User: My target is a Roadblock/LC7 family protein from Methanococcales.

Target sequence: MVVMGAQGKKIDIIYGENTILKLINEEGELLDNAIMDDETATLFITLLNQGVVLSEEINRKYKKDGIRLHKIQDVGTCFADDCRVSIAILPADEKRTASILIGIHKENTHNALIVKPKRASFISFTVLRMLLDNAKTDLE

Starting minibinder: SSRRHLFPLLYILVTMFTGVPFMTDEEIEKAFRENADPIAEELGMTKEELIRAIERLVKRIEKKQ

In silico complex, binder last:
């Protein structure tokens, strides 16, 4: 599954024994990846969905009341085999609505994708669907 | 099964299906029970299959802790 983010970047999500996130630049080059077992993938989608809920509340408050946050809002981090995967929120301003920032952090590299909350929700739902499909077929 | 691992999964399914944000655990559980059939249909399974799959996923996660 490929989901488009800001600046032509995209995330490719590969389902199998593990969940693999591949962050890809506008030119189609692999920027980074994260390999997540079922526990890590579940925590990832939990954090991602928490980010969706908070970002939509930030958007609502900005739209209705003019309340603006000026700092990136950290949601949380989960740990894959060789990296940290972070979820944060880029708050709303006069030029954009709040967005979800998905970061992959390794010793010497930090790469991020910015997606709108609806696309982040789609990622959460789709990964959960695949985790549940795997659990369903494991009838042991 | 542990509520700590169960309710985040239910939250994703319910909020994705209903679009209603900021629910308590009690509200999430109620909304899931009320919407379980259409949620399961969207996932290509029966309600019973969905509940069993959720329970197995939670159990799998708990065993690794």
């Amino acid at each position: 599954m490929v989901v488009m983010g800001a600046q032509g970047k995209k995330i490719d999500i590969i389902y199998g024994e593990n969940t693999i996130l591949k962050l890809i630049n506008e030119e189609g080059e692999l920027l980074d990846n994260a390999i997540m077992d079922d526990e890590t993938a579940t925590l990832f989608i939990t954090l991602l969905n928490q980010g969706v809920v908070l970002s939509e509340e930030i958007n609502r408050k900005y739209k209705k009341d003019g309340i603006r946050l000026h700092k990136i809002q950290d949601v949380g981090t989960c740990f894959a085999d060789d990296c940290r995967v972070s979820i944060a929120i880029l708050p709303a301003d006069e030029k954009r609505t709040a967005s979800i920032l998905i970061g992959i952090h390794k010793e010497n590299t930090h790469n991020a994708l910015i997606v709108k909350p609806k696309r982040a929700s789609f990622i959460s739902f789709t990964v959960l669907r695949m985790l549940l499909d795997n659990a369903k077929t494991d009838l042991e | 099964s542990s509520r700590r691992h169960l309710f985040p999964l239910l939250y994703i399914l319910v909020t994705m299906f209903t679009g209603v944000p900021f629910m308590t655990d009690e509200e999430i559980e109620k909304a899931f029970r009320e919407n379980a059939d259409p949620i399961a249909e969207e996932l290509g399974m029966t309600k019973e299959e969905l509940i069993r799959a959720i329970e197995r996923l939670v159990k799998r996660i708990e065993k690794k802790q």

Where does the binder sit?

Reply: Mainly across two target helices. One carries Asp38, Thr42, Ile45, Thr46 and Asn49; the other carries Phe125, Leu128, Leu132 and Lys136. Every structure and binding outcome here is computed, not measured. Each mutant is compared with the parent, the best design so far.

User: Does Y11T make this a better or a worse binder?

Reply: Neither; predicted binding stays comparable. In binder helix 1, Tyr11 rests against target Asn49 and Val53, while the shorter threonine only grazes Asn49. The ring seems dispensable in this design. The parent stays.

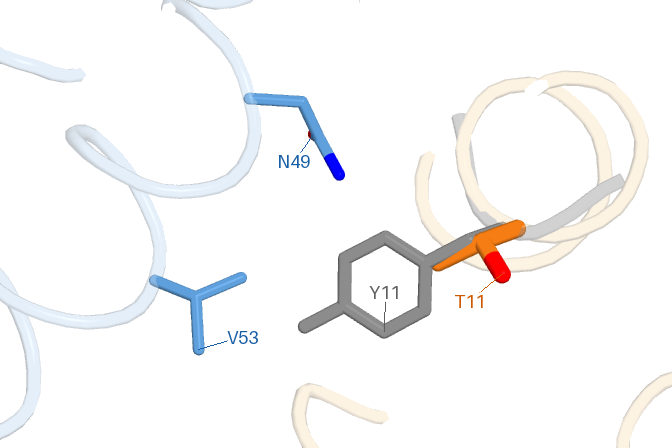
Y11T beside target Asn49 and Val53, with the old side chain gray, the new one orange and target residues blue. Only one of the repeated predictions is pictured each time, with dashes for its possible hydrogen bonds; some don't hold up in repeat predictions, and the text doesn't count them.

User: Can I order L57W without worrying about losing binding?

Reply: No, predicted binding drops sharply. Leu57 in binder helix 3 touches target Leu131. Tryptophan keeps that contact and hydrogen-bonds to target Thr42, but contacts elsewhere with target Glu57 and Arg129 disappear. Its bulk may shift the binder's seating. Leucine stays.

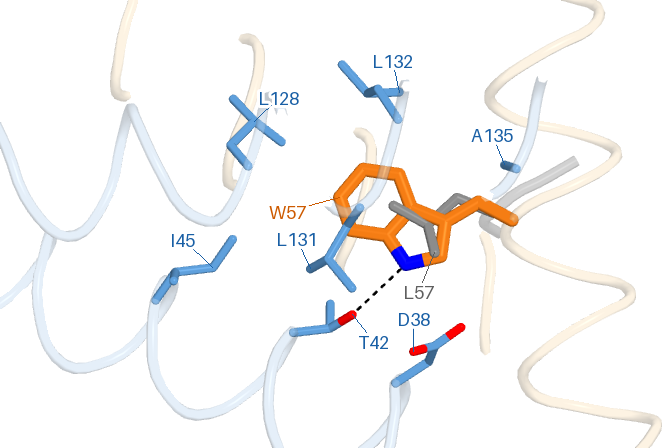
L57W with target Thr42, Leu131 and their neighbours.

User: Describe the binding consequence of E49D.

Reply: None, as modelled. Both acids at this helix 3 position touch target Lys136, so the shorter reach seems sufficient. The parent is unchanged.

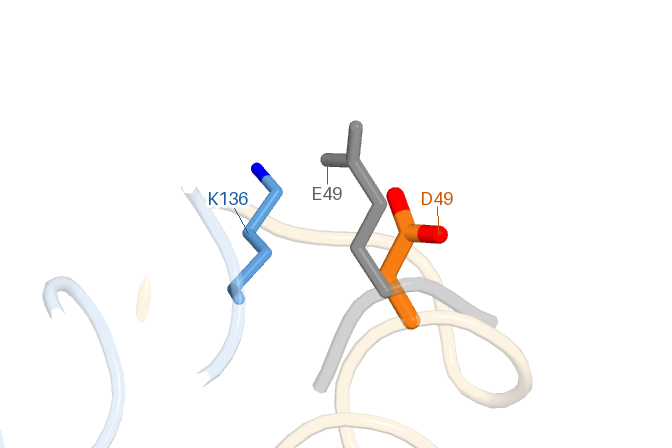
E49D beside target Lys136.

User: Is P8H/I12H a better or a worse binder?

Reply: A worse one, by prediction. In binder helix 1, His8 touches target Thr46 as proline does. His12 keeps isoleucine's contacts with target Ile45, Asn49, Ser124 and Leu128, adding hydrogen bonds to Ser124 and the Ile45 backbone. Some contacts elsewhere vanish, but nothing clearly explains the decline or singles out either substitution. Neither is kept.

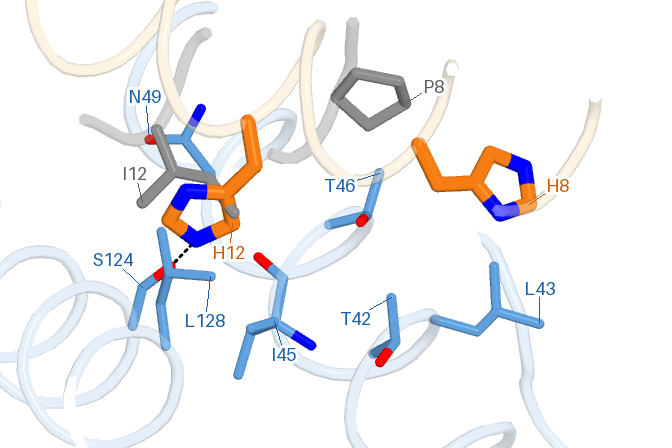
P8H/I12H with target Ile45, Thr46, Asn49, Ser124 and Leu128.

User: Can I order L57D/I61M without losing binding?

Reply: No, binding is expected to fall steeply. In the parent's helix 3, Leu57 meets target Leu131, and Ile61 meets target Glu39 and Thr42. The mutant cannot be placed reliably, so its contacts are unknown. An acid beside a hydrophobic patch could be costly, but methionine may contribute too. Both are dropped.

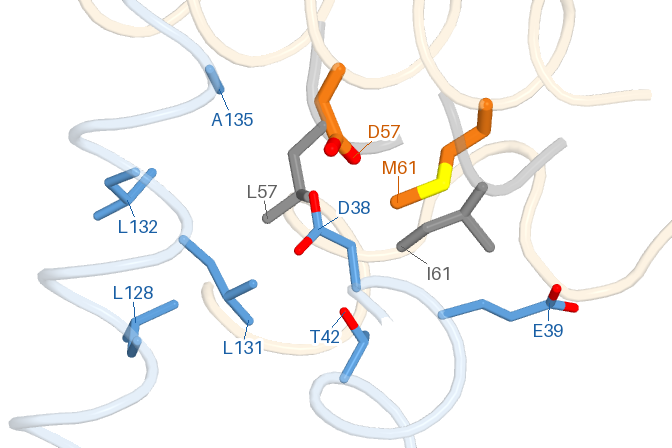
L57D/I61M with target Asp38, Glu39, Thr42 and Leu131.

User: What does I12N/L43F do to binding?

Reply: Improvement, predicted to be large. Binder Asn12 gives up isoleucine's contacts with target Asn49, Ser124 and Leu128, and hydrogen-bonds to the target's Thr42 backbone and to both backbone and side chain of Thr46. In binder helix 2, Phe43 keeps leucine's contacts with target Phe125 and Arg129 and adds Leu128 and Leu132. Plausibly the amide suits the threonines while the ring covers the hydrophobic patch, though their shares cannot be separated. This mutant becomes the parent.

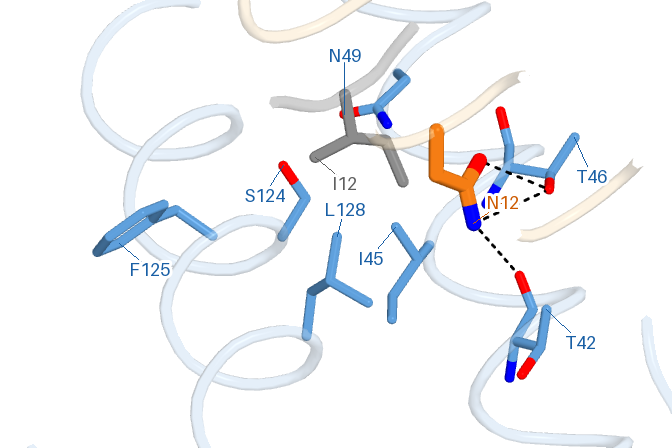
I12N with target Thr42, Ile45, Thr46 and Leu128.

User: Does N12W make it better or worse?

Reply: Far worse, in the prediction. Tryptophan reaches target Asn49, Ser124, Phe125 and Leu128 and bonds to the Ile45 backbone, but loses asparagine's bonds to Thr42 and Thr46. Broader contact apparently cannot replace them. The binder keeps Asn12.

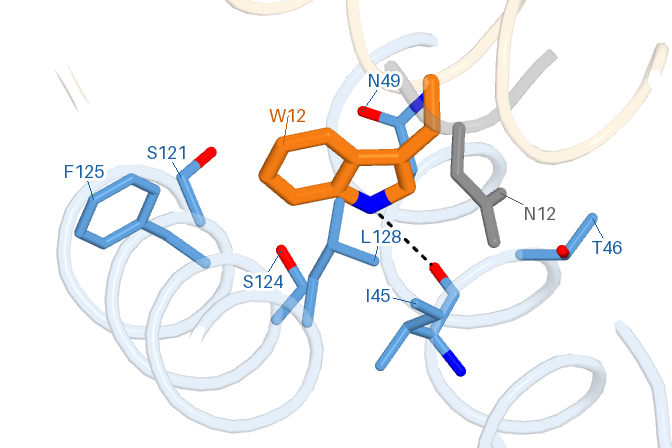
N12W with target Ile45, Thr46, Phe125 and Leu128.

User: Is N12S/R60T safe to order?

Reply: No, predicted binding drops. Binder Ser12 retains a hydrogen bond to target Thr46 but lacks the backbone bonds. In helix 3, binder Arg60 bonds to target Tyr15 and forms a salt bridge with Asp38, whereas threonine hardly reaches Asp38. Either shortening could be responsible, and the parent stands.

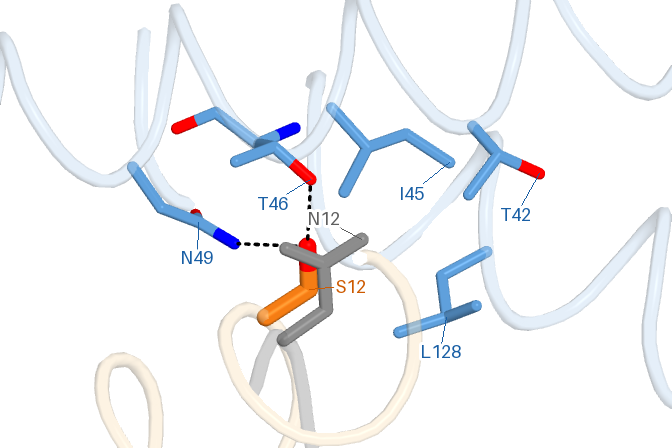
N12S with target Thr42, Ile45 and Thr46.

User: A verdict on the effect of N12Q?

Reply: Decline, and a large one as computed. Glutamine offers the same amide one carbon farther out, and it bonds to the target's Ile45 backbone instead of Thr42 and Thr46. This suggests that the amide's placement matters more than polarity alone. Asparagine stays.

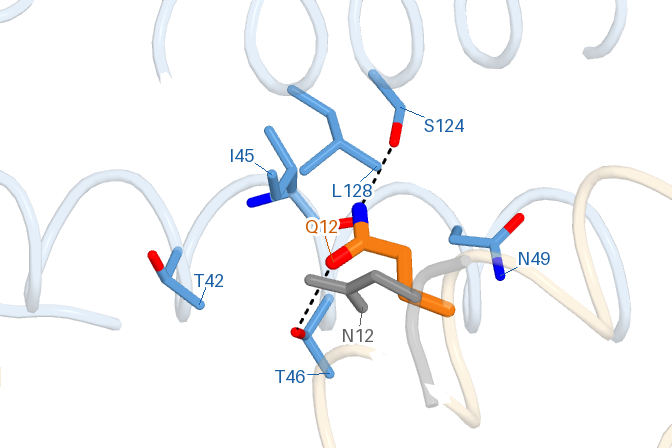
N12Q with target Thr42, Ile45, Thr46 and Asn49.

User: Would L50Y give a better or a worse binder?

Reply: A much worse one, as modelled. Leu50 in binder helix 3 sits against target Leu132, which tyrosine only brushes, and binder Leu9 loses touch with target Thr42. The larger, more polar ring may fit poorly here, and it is not kept.

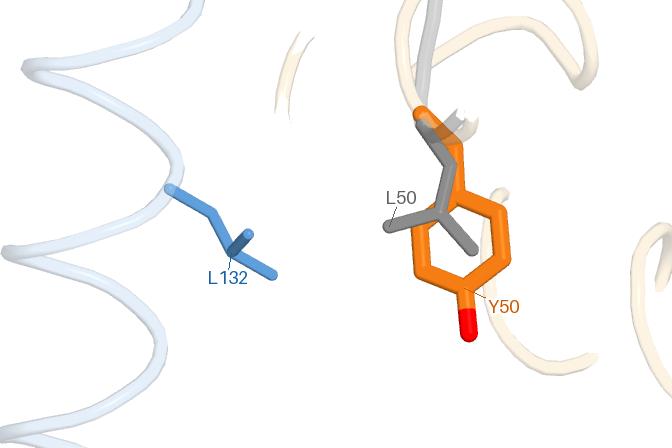
L50Y beside target Leu132.

User: Can I order K63E without worrying about binding?

Reply: Yes, binding is expected to hold steady. Neither lysine nor glutamate makes lasting target contact from this spot late in helix 3, which probably explains why the charge reversal is tolerated. The parent keeps lysine.

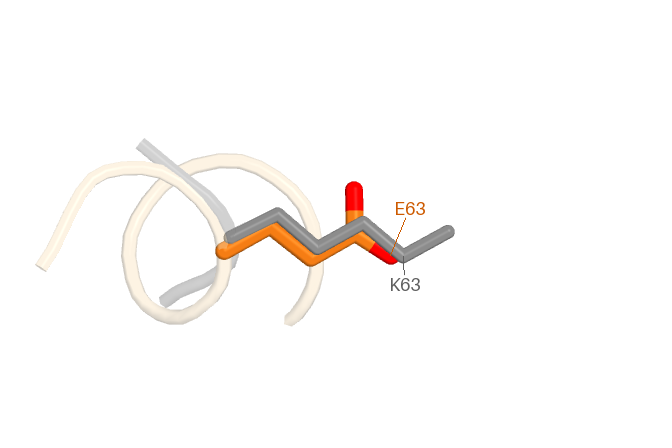
K63E, with no target residue near enough to draw.

User: Sum up R60Y/I61Y.

Reply: Decline, predicted to be steep. Binder Tyr60 touches target Asp38 and Glu140 but lacks arginine's Asp38 salt bridge and Tyr15 hydrogen bond. Binder Tyr61 keeps isoleucine's contacts with target Asp38 and Glu39, adding bonds to Thr42 and the Asp38 backbone. Losing a positive charge near these acids may outweigh the gains, or two rings may be too bulky. Neither carries forward.

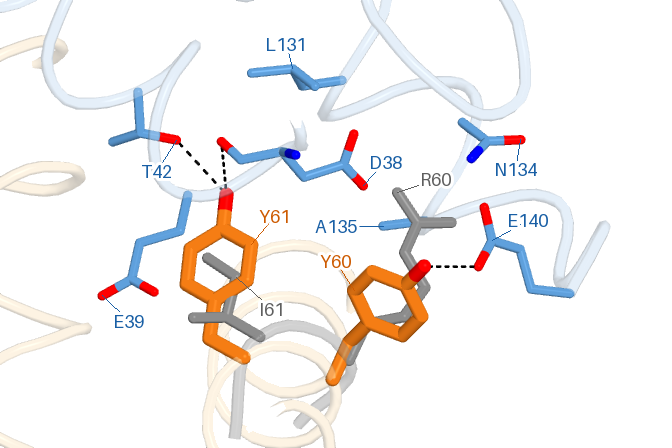
R60Y/I61Y with target Asp38, Glu39, Thr42 and Glu140.

User: Better or worse with N12H/I61A?

Reply: Much worse, by prediction. Like tryptophan and glutamine, binder His12 trades the bonds to target Thr42 and Thr46 for one to the Ile45 backbone. Binder Ala61 still touches target Glu39 but loses Asp38. The resemblance implicates histidine without clearing alanine. The parent remains.

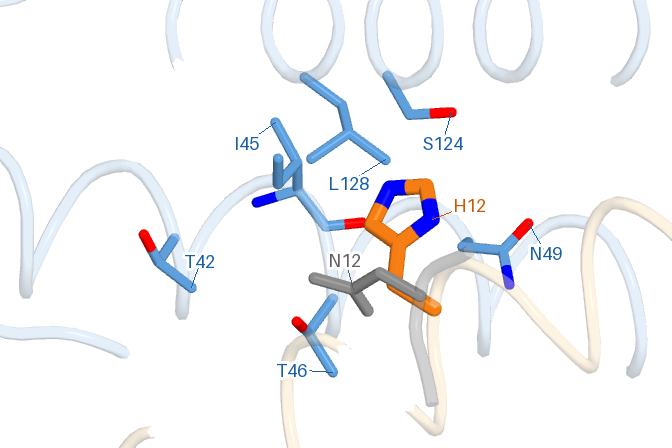
N12H with target Thr42, Ile45, Thr46 and Asn49.

User: Can I order P21L without losing binding?

Reply: Yes, binding is predicted to improve. In the binder loop after helix 1, Pro21 touches target Val53. Leucine spreads across target Gln50, Val53 and Leu54, and binder Tyr11 gains a hydrogen bond to Gln50. The longer nonpolar side chain probably covers this patch better. This mutant is the new parent.

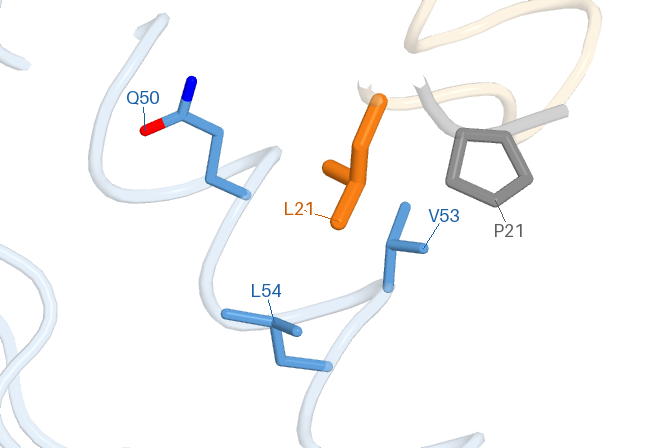
P21L with target Gln50, Val53 and Leu54.

User: What is the consequence of Y11E/N12L?

Reply: Decline, as computed. Binder Glu11 makes no stable contact, giving up tyrosine's hold on target Thr46 and Gln50. Binder Leu12 lies against target Ile45, Asn49 and Leu128, but its side chain cannot form asparagine's hydrogen bonds. Both losses may matter, and neither substitution is kept.

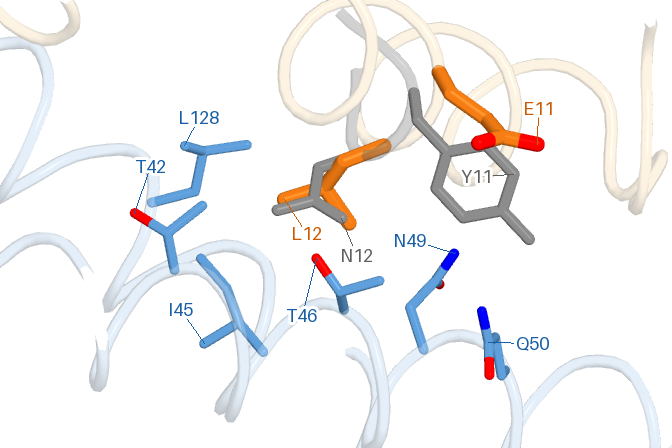
Y11E/N12L with target Ile45, Thr46, Asn49 and Gln50.

User: Does M45F/A53K make a better or a worse binder?

Reply: Neither; the prediction is comparable. The binder's loop residue Met45 and helix 3 residue Ala53 both touch target Leu132 and Lys136. Their replacements keep Leu132 and lose Lys136, while the new lysine forms a salt bridge with target Asp133. Gains and losses may cancel. The parent stays.

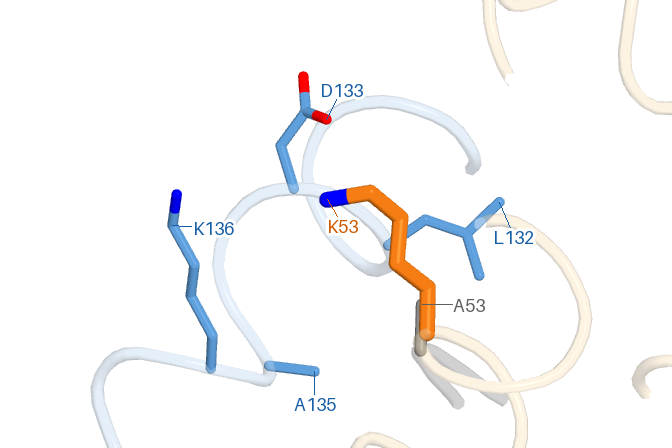
A53K with target Leu132, Asp133 and Lys136.

User: Could I safely order T15V/A53K?

Reply: Yes, predicted binding holds steady. At binder position 15 in helix 1, threonine and valine alike only skim target Asn49 and Val53. Binder Lys53 again swaps alanine's contact with target Lys136 for a bridge to Asp133, again without a net gain for the pair. Neither is adopted.

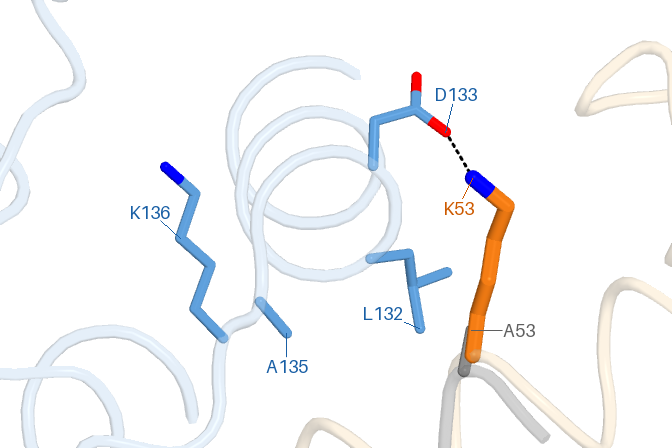
A53K near target Leu132, Asp133, Ala135 and Lys136.

User: And the effect of H5F/A40G?

Reply: None, by prediction. In binder helix 1, Phe5 leans on target Glu39, which histidine scarcely reaches. Binder position 40 in helix 2 has no persistent target contact as alanine or glycine. A nonpolar ring against an acid probably offers little. The parent is retained.

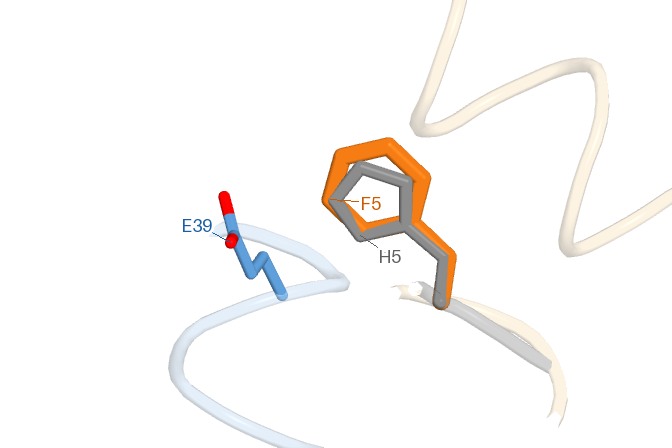
H5F beside target Glu39.

User: Which design comes out best overall?

Reply: The one carrying I12N/P21L/L43F. It is predicted to bind far better than the start, and its interface is modelled with confidence.

Final sequence: SSRRHLFPLLYNLVTMFTGVLFMTDEEIEKAFRENADPIAEEFGMTKEELIRAIERLVKRIEKKQ

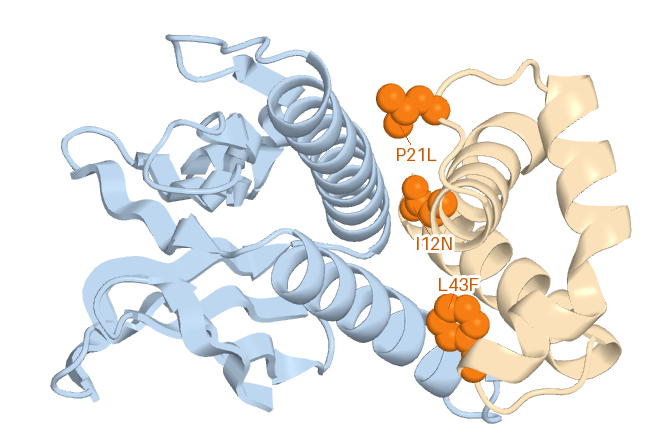
The whole final complex, with the target pale blue, the binder pale orange and the I12N/P21L/L43F side chains as orange spheres.

User: What does this target want from a binder?

Reply: The predictions most clearly favor asparagine at binder position 12, apparently the length needed to hydrogen-bond to target Thr42 and Thr46. They also favor hydrophobic cover on two patches: binder Leu21 on target Val53 and Leu54, and binder Phe43 across target Phe125, Leu128 and Leu132, although that phenylalanine is never tested alone. In binder helix 3, they favor leucines at 50 and 57 and, on evidence from paired substitutions only, a positive Arg60 and an aliphatic Ile61 near target Asp38 and Glu39.

They disfavor tryptophan or glutamine at binder position 12, and possibly histidine, serine and leucine, which appear only in pairs. Tyrosine at 50 and tryptophan at 57 are also best avoided. The substitutions tried at binder positions 5, 15, 40, 45, 49, 53 and 63 leave predicted binding about level, so an added contact or salt bridge is no guarantee of a gain.